# Side-chain changes in a minibinder against a Borrelia dipeptidase

The binder covers an extended, largely hydrophobic surface of strands, helices and loops on aminoacyl-histidine dipeptidase from Borrelia. The target sequence shown may be a single domain of the enzyme.

Target: MSFKLDKQFYFHLGELIKFNSVNAPALKSKPFGEQIDLCLDKVLEIARDIGFKVYKDPDGYYGFAEMGQGDELMGILTHIDIVDVGSISKWHSNPFELGFRDGRVYARGILDDKGPLMAVLYAFKMLLLEY

Starting design, a 71-residue minibinder: NASIDFADADPEAIRVRIELERSIEDGEEVLTLRVTVRREDGTIAQQFELDEVAHVLRGEGRVVILIEARS

Predicted structure:
């Protein structure tokens, strides 16, 4: 059985993709700069809306989304920073928006790691809906 | 089908597939959640498999998705 990806999935993915979450000079409680910190806030907001309990490190190094109760723990490692886009003029579509063409979706960070991150969050959303 | 082909500019495209597999072991339902990331040539770039997601549904386990601000 495989899950269907719907308009909500692409909407939320697009919300993450909008951030140029590239490492930048530190600010107070934002060790990697403003854009990474805003992206971290956004992904935790999305996870909460899906149904996760969320936590943000007060020093701004990480967050987590948790689901379930009990003693058995399963962990998944993800990240929200991206590689710099380089020259925007070399992109066939805006790297900070989803570009749909040739049966594919294009954006910076969609491969590493915003796409897989959103896929994981959405998989648990769909699991709860089926059960 | 719940597949997406992802690509960055100038890198190889990838495909992400989300699957739920259901089976019975020792009289209990076993749910496996699988997320597979494949390269354009069909090889697996990344995969994770959670064999015990039914424990989460039964209140016997937790999943934690750690989100690093910087990899």
């Amino acid at each position: 059985m495989s899950f269907k990806l719907d308009k909500q999935f692409y909407f939320h993915l697009g919300e993450l993709i909008k951030f140029n979450s590239v490492n930048a000079p530190a600010l107070k409680s934002k060790p990697f700069g403003e854009q990474i910190d805003l992206c971290l806030d956004k992904v935790l907001e999305i996870a909460r809306d899906i149904g996760f309990k969320v936590y943000k490190d007060p020093d701004g190094y990480y967050g987590f989304a948790e689901m379930g109760q009990g003693d058995e723990l399963m962990g998944i490692l993800t990240h929200i920073d991206i590689v710099d886009v380089g020259s925007i003029s070399k992109w066939h579509s805006n790297p900070f928006e989803l570009g749909f063409r040739d049966g594919r979706v294009y954006a910076r960070g969609i491969l590493d790691d915003k796409g897989p991150l959103m896929a994981v969050l959405y998989a648990f959303k769909m699991l709860l809906l089926e059960y | 089908n719940a597949s997406i082909d992802f690509a960055d500019a100038d890198p190889e495209a990838i495909r992400v597939r989300i699957e739920l597999e259901r089976s019975i072991e020792d009289g209990e339902e076993v749910l496996t959640l699988r997320v597979t990331v494949r390269r354009e040539d069909g090889t697996i770039a990344q995969q994770f498999e959670l064999d015990e997601v039914a424990h989460v549904l039964r209140g016997e386990g937790r999943v934690v998705i750690l989100i690093e601000a910087r990899s």

The binder's fourth strand runs between two target segments, Tyr61 to Gln69 and Glu72 to Ile80, and forms backbone hydrogen bonds with both. Its other strands and its helix lie against the target helix bearing Pro116, Ala123, Phe124 and Leu127, while its N-terminal loop reaches the target stretch around Arg104.

Every structure and binding effect described here is predicted by computation, not measured. Each trial mutates the running best, initially the starting design, and is compared with it.

## Trial 1: F48K

F48K, in the binder's third strand, is predicted to be harmless but brings no gain. Phe48 rests on target Ile76 and Val120. Lysine keeps both contacts, reaches Thr78 and Pro116, hydrogen-bonds to the Leu77 backbone and forms a salt bridge with Asp113. These additions may only repay the cost of partly burying a charge. The mutation is not kept.

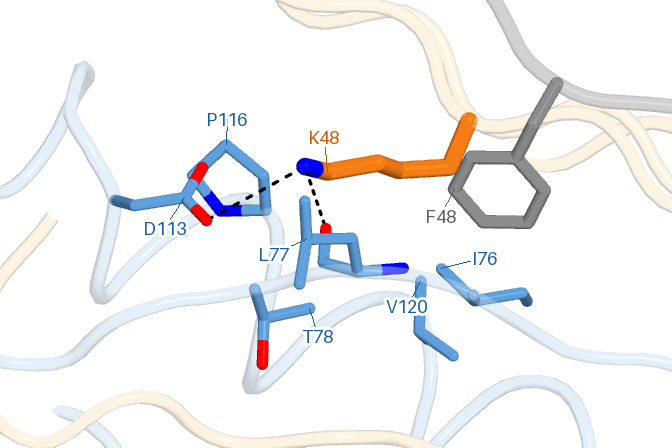
F48K beside target Ile76, Asp113, Pro116 and Val120, with the old side chain gray, the new one orange and target residues blue. The close-ups each come from a single predicted structure, whose polar contacts are dashed; the text counts only contacts that most of the models share.

## Trial 2: F48Q

F48Q is expected neither to help nor to hurt. Glutamine loses the packing on target Val120 and only grazes Ile76 and Leu77. Taken with the lysine result, this suggests that the aromatic ring is dispensable, although Phe48 stays.

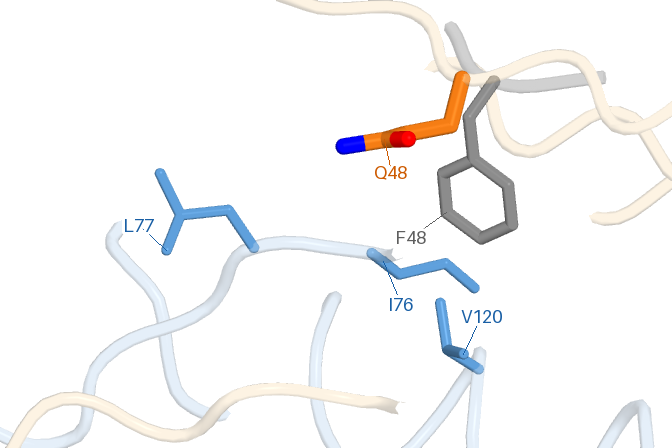
F48Q with target Ile76, Leu77 and Val120.

## Trial 3: G42D

G42D, in a binder loop, is predicted to stabilize the complex greatly. Gly42 has no persistent target contact, whereas aspartate forms a salt bridge with target Arg104. The binder's N-terminal region also rearranges: Ala2 and Ile4 lose contacts, Pro11 settles on target Trp91 and Tyr106, and Glu12 pairs its backbone with target Ala107. Both the charge pairing and the rearrangement plausibly contribute. This design becomes the running best.

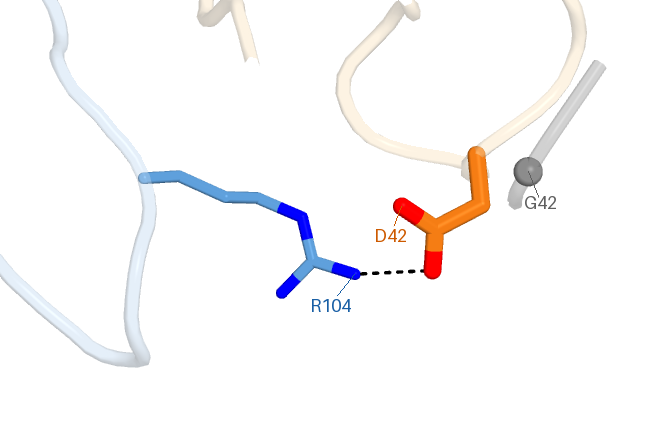
G42D with target Arg104, the old binder superimposed on the new pose.

## Trial 4: A13W

With A13W, in the first strand, the binder is predicted to bind more weakly. Ala13 fits against target Arg104 and Tyr106, but tryptophan retains only Arg104. Binder Pro11 and Glu12 also lose the contacts gained in trial 3, suggesting that the bulky ring displaces this segment. Ala13 is retained.

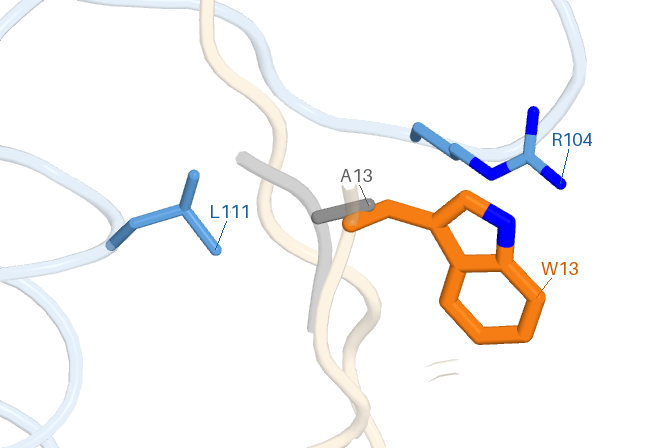
A13W with target Arg104 and Leu111, the old binder superimposed on the new pose.

## Trial 5: R22Q and L66R

Together, R22Q in the first strand and L66R in the fourth are predicted to destabilize the complex severely. Gln22 lacks the salt bridge to target Glu130 and the hydrogen bond to Tyr131 that Arg22 makes. Arg66 keeps leucine's backbone bonds and its packing on target Tyr62 and Leu77, and adds Phe64, but brings a charge into hydrophobic surroundings. Either change could be responsible, and neither is kept.

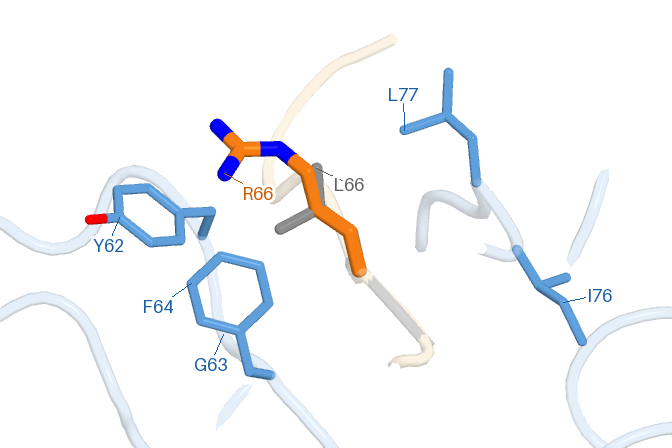
L66R with target Tyr62, Phe64, Ile76 and Leu77.

## Trial 6: E52V

E52V, in the loop before the binder's helix, is expected to hurt. Glu52 only brushes target Glu72 and Met74. Valine packs against Met74, while binder Val63 trades that methionine for target Ile76. These contacts do not clearly explain the result, and Glu52 stays.

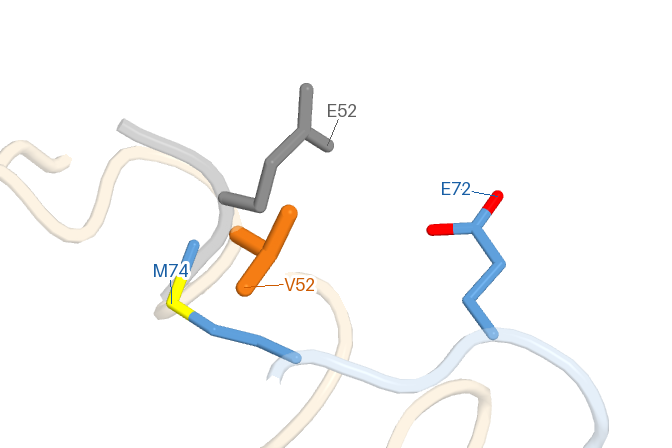
E52V with target Glu72 and Met74.

## Trial 7: V53K

The helix mutation V53K is predicted to be very harmful. Val53 nestles against target Phe124 and Leu127, whereas lysine finds no lasting contact. A long, charged side chain probably cannot replace a compact hydrophobic one on this greasy patch, and the mutation is discarded.

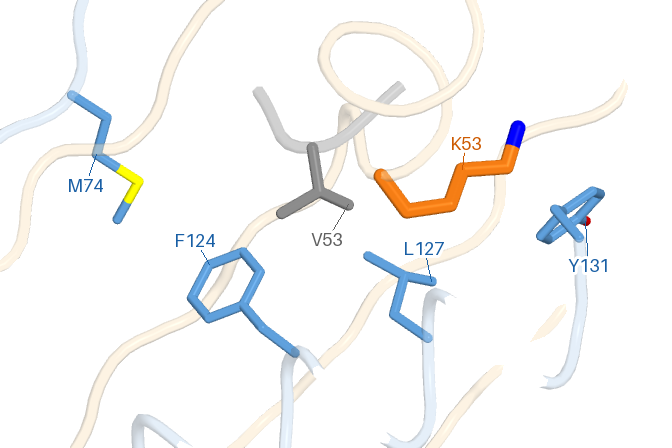
V53K with target Met74, Phe124, Leu127 and Tyr131.

## Trial 8: L33E

L33E, in the second strand, is predicted to bind far more weakly. Leu33 covers target Ala123 and Phe124, while glutamate makes only glancing contact with Phe3 and Leu127. Binder Leu31 and Val35 lose packing too, and the Asp42 salt bridge disappears. A carboxylate facing the hydrophobic helix likely unsettles the wider interface, so Leu33 remains.

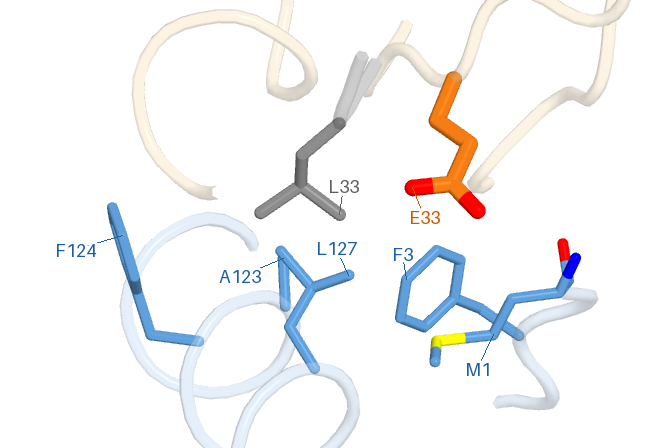
L33E with target Phe3, Ala123, Phe124 and Leu127.

## Trial 9: E12D

Shortening a loop residue with E12D is predicted to be harmless, without being helpful. Aspartate keeps the backbone pairing with target Ala107 and the packing on Leu111. It gives up glutamate's salt bridge to Arg108 and its hydrogen bonds to the backbone of Gly109 through Leu111. Those bonds apparently add little net stability, perhaps because water competes for them. The running best is unchanged.

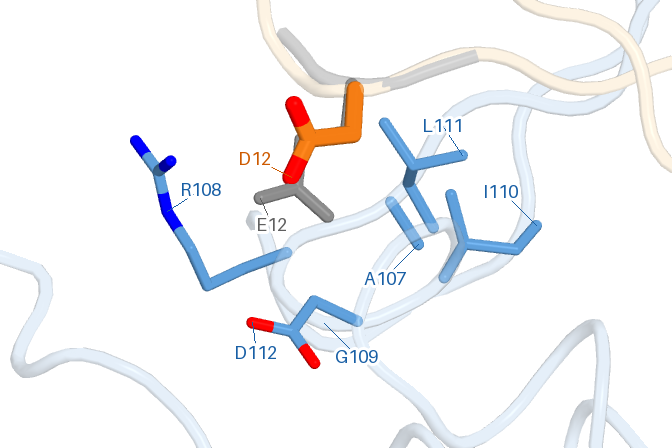
E12D with the target loop from Ala107 to Asp112.

## Trial 10: L66I

L66I is predicted to destabilize the complex. Isoleucine preserves the fourth strand's bonds to target Ile76 and Thr78 and its packing on Leu77, but touches Phe64 instead of Tyr62. Since hydrophobicity is conserved, shape probably matters here, although the arginine in trial 5 cannot be judged on its own. Leu66 is retained.

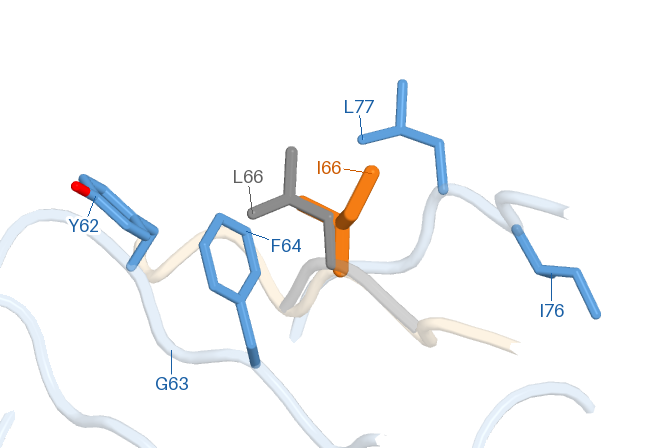
L66I with target Tyr62, Phe64, Ile76 and Leu77.

## Trial 11: E29S

In the second strand, E29S is predicted to be harmful. Glu29 hydrogen-bonds to target Tyr131, which the shorter serine does not reach. Binder Pro11 and Glu12 also lose contacts with target Trp91 and Leu111, respectively, so the missing bond may be only part of the cause. The mutation is dropped.

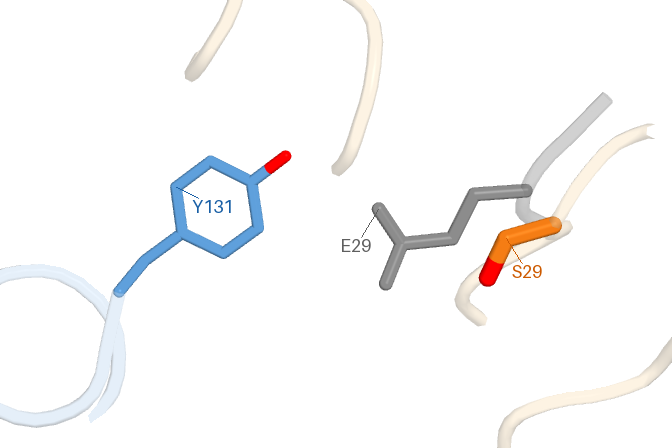
E29S with target Tyr131.

## Trial 12: R17Y and G59T

R17Y in the first strand, combined with G59T in the loop after the helix, is expected to hurt considerably. Tyr17 loses arginine's hydrogen bond to target Ser2, and binder Ile18 leaves target Leu5. Thr59, like glycine, hardly meets target Gln69 and Gly70, though it may strain the turn. The two effects cannot be separated, and neither mutation is kept.

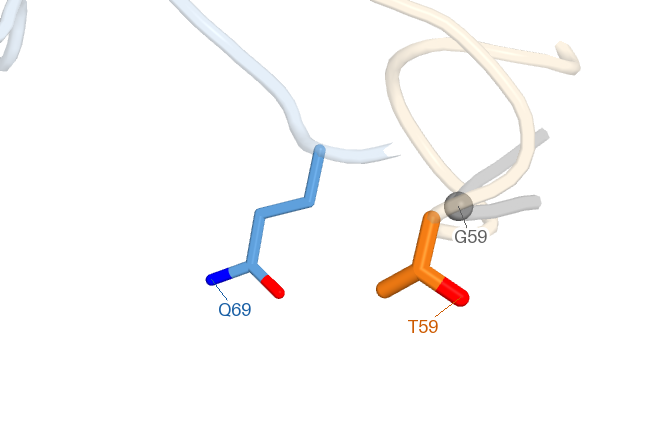
G59T with target Gln69.

## Trial 13: R15H

R15H, also in the first strand, is predicted to bind more weakly. Arg15 lies close to the like charge of target Arg104, and histidine has no stable target contact. Relieving that repulsion might seem favorable, but binder Pro11 loses target Tyr106 and Glu12 loses bonds to target Ala107 and Ile110. Arg15 may help to position this segment, and it stays.

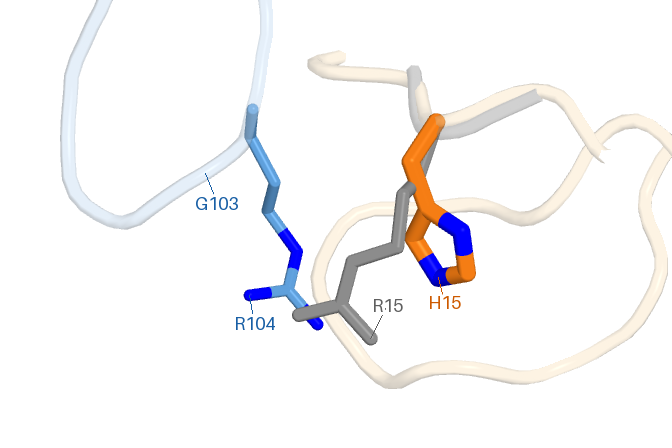
R15H with target Gly103 and Arg104.

## Trial 14: F6T and Q46R

The pair F6T, in the N-terminal loop, and Q46R, in the third strand, is predicted to be helpful. Phe6 only skims target Lys90, whereas Thr6 packs on His92. Arg46 keeps glutamine's contact with target Pro116, replaces its hydrogen bond to Asp113 with a salt bridge and bonds to the Leu77 backbone. A positive charge plausibly suits this acidic spot, but neither mutation is tested alone. Both enter the running best.

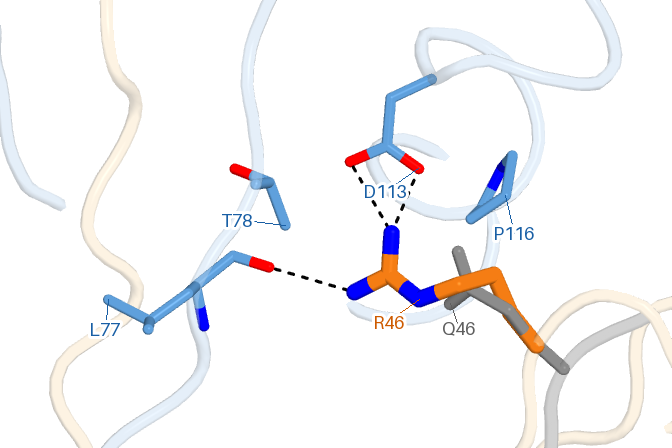
Q46R with target Leu77, Thr78, Asp113 and Pro116.

## Trial 15: P11L and E19A

P11L, in the N-terminal loop, and E19A, in the first strand, are together predicted to leave the complex about as stable. Leu11 loses proline's now marginal contacts with target Trp91 and Tyr106, while binder Asp10 picks up Trp91. Ala19, like glutamate, just grazes target Met1 and Ser2. Both side chains seem peripheral, and the pair is not adopted.

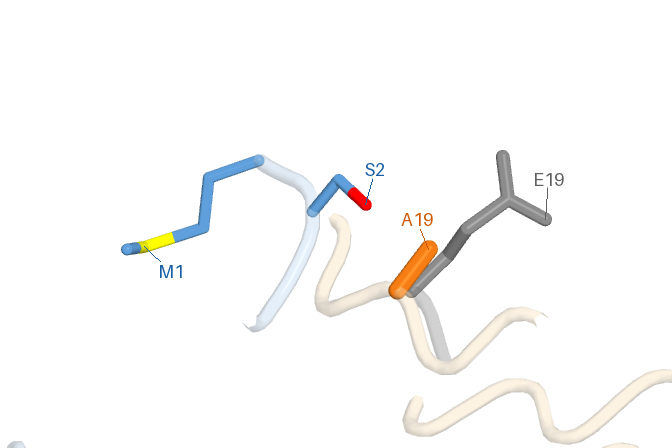
E19A with target Met1 and Ser2.

## Trial 16: A9G

No appreciable change in binding is predicted for the loop mutation A9G. Ala9 touches target Trp91, whereas glycine only brushes His92. The methyl group appears to contribute little, and the running best stands.

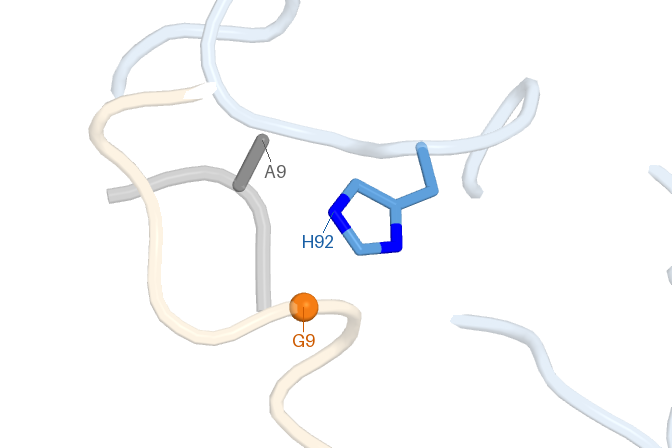
A9G with target His92, the old binder superimposed on the new pose.

## Trial 17: I14V and E68K

I14V in the first strand and E68K in the fourth are jointly predicted to destabilize the complex. Val14 keeps isoleucine's contacts with target Val105, Ile110 and Leu111 but loses Gly115. Lys68 keeps glutamate's backbone bonds and its packing on target His79, and adds Leu77. The smaller side chain, the reversed charge or both may be at fault. Neither is carried forward.

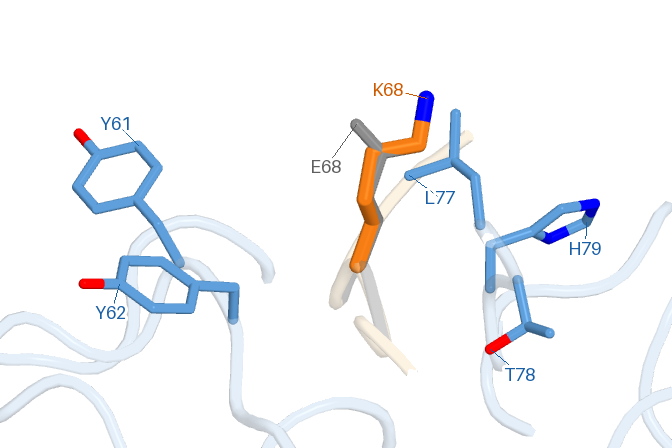
E68K with target Tyr62, Leu77, Thr78 and His79.

## Trial 18: E40R

With the loop mutation E40R, the binder is predicted to bind more tightly. Arginine keeps glutamate's backbone hydrogen bond to target Arg104 and its packing on Tyr106, but loses the hydrogen bond to that tyrosine. Binder Glu12 gains contacts with target Gly109 and Asp112. The local contacts do not explain the improvement, which may be indirect. This design becomes the running best.

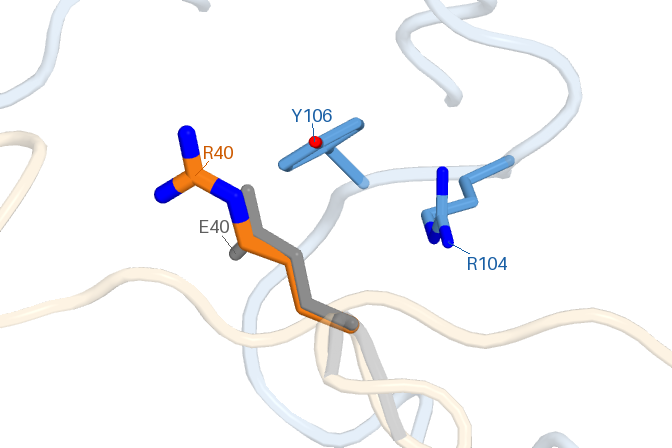
E40R with target Arg104 and Tyr106.

## Trial 19: V64L

V64L, in the fourth strand, is expected to make little difference. Leucine retains valine's backbone bonds to target Met74 and Ile76 and its packing on Phe64, but loses Glu66 and Leu73. Strand pairing may matter more here than the exact aliphatic side chain. Val64 stays.

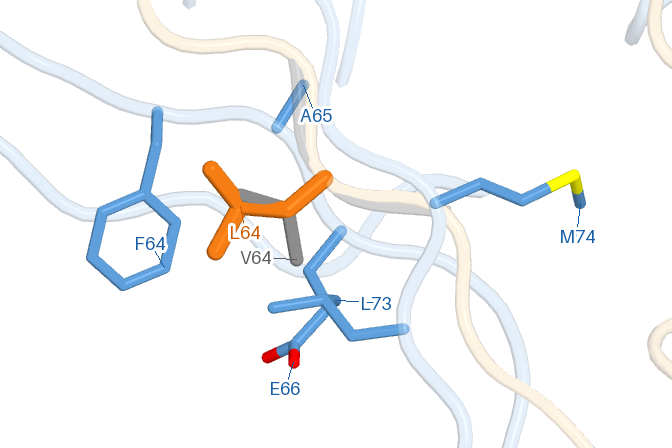
V64L with target Phe64, Glu66, Leu73 and Met74.

## What the predictions favor

The best design overall comes from trial 18 and carries F6T, E40R, G42D and Q46R. It is predicted to bind far more tightly than the starting design, with a confidently modelled interface.

Final design: NASIDTADADPEAIRVRIELERSIEDGEEVLTLRVTVRRRDDTIARQFELDEVAHVLRGEGRVVILIEARS

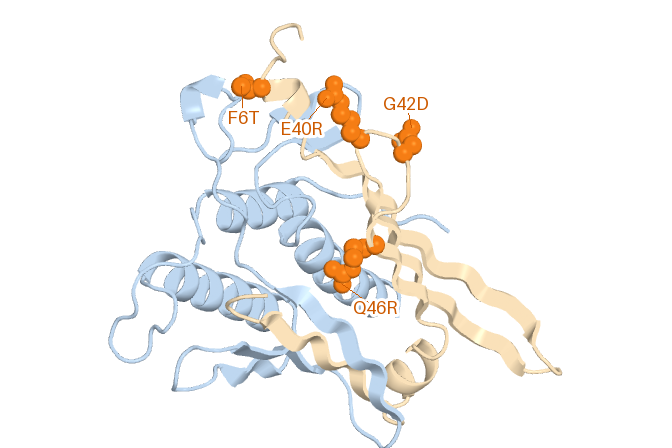
The whole final complex, with the target pale blue, the binder pale orange and side chains that differ from the start as orange spheres.

The predictions favor a binder whose fourth strand pairs with the target on both edges, with leucine preferred over isoleucine at position 66. Binder positions 33 and 53 call for hydrophobic side chains against target Ala123, Phe124 and Leu127.

Around this core, the favored design pairs opposite charges. Asp42 facing target Arg104 gives the largest predicted gain. Arg46 facing target Asp113 is supported only together with Thr6, and Arg40 is preferred for reasons that remain unclear. A small Ala13, along with Arg15, Glu29 and Glu52, is favored over the replacement tried at each site, whereas binder positions 9, 12, 48 and 64 tolerate the changes tested.

The main things to avoid are charges facing the hydrophobic target helix, bulk at binder position 13, and the assumption that extra contacts alone will strengthen predicted binding.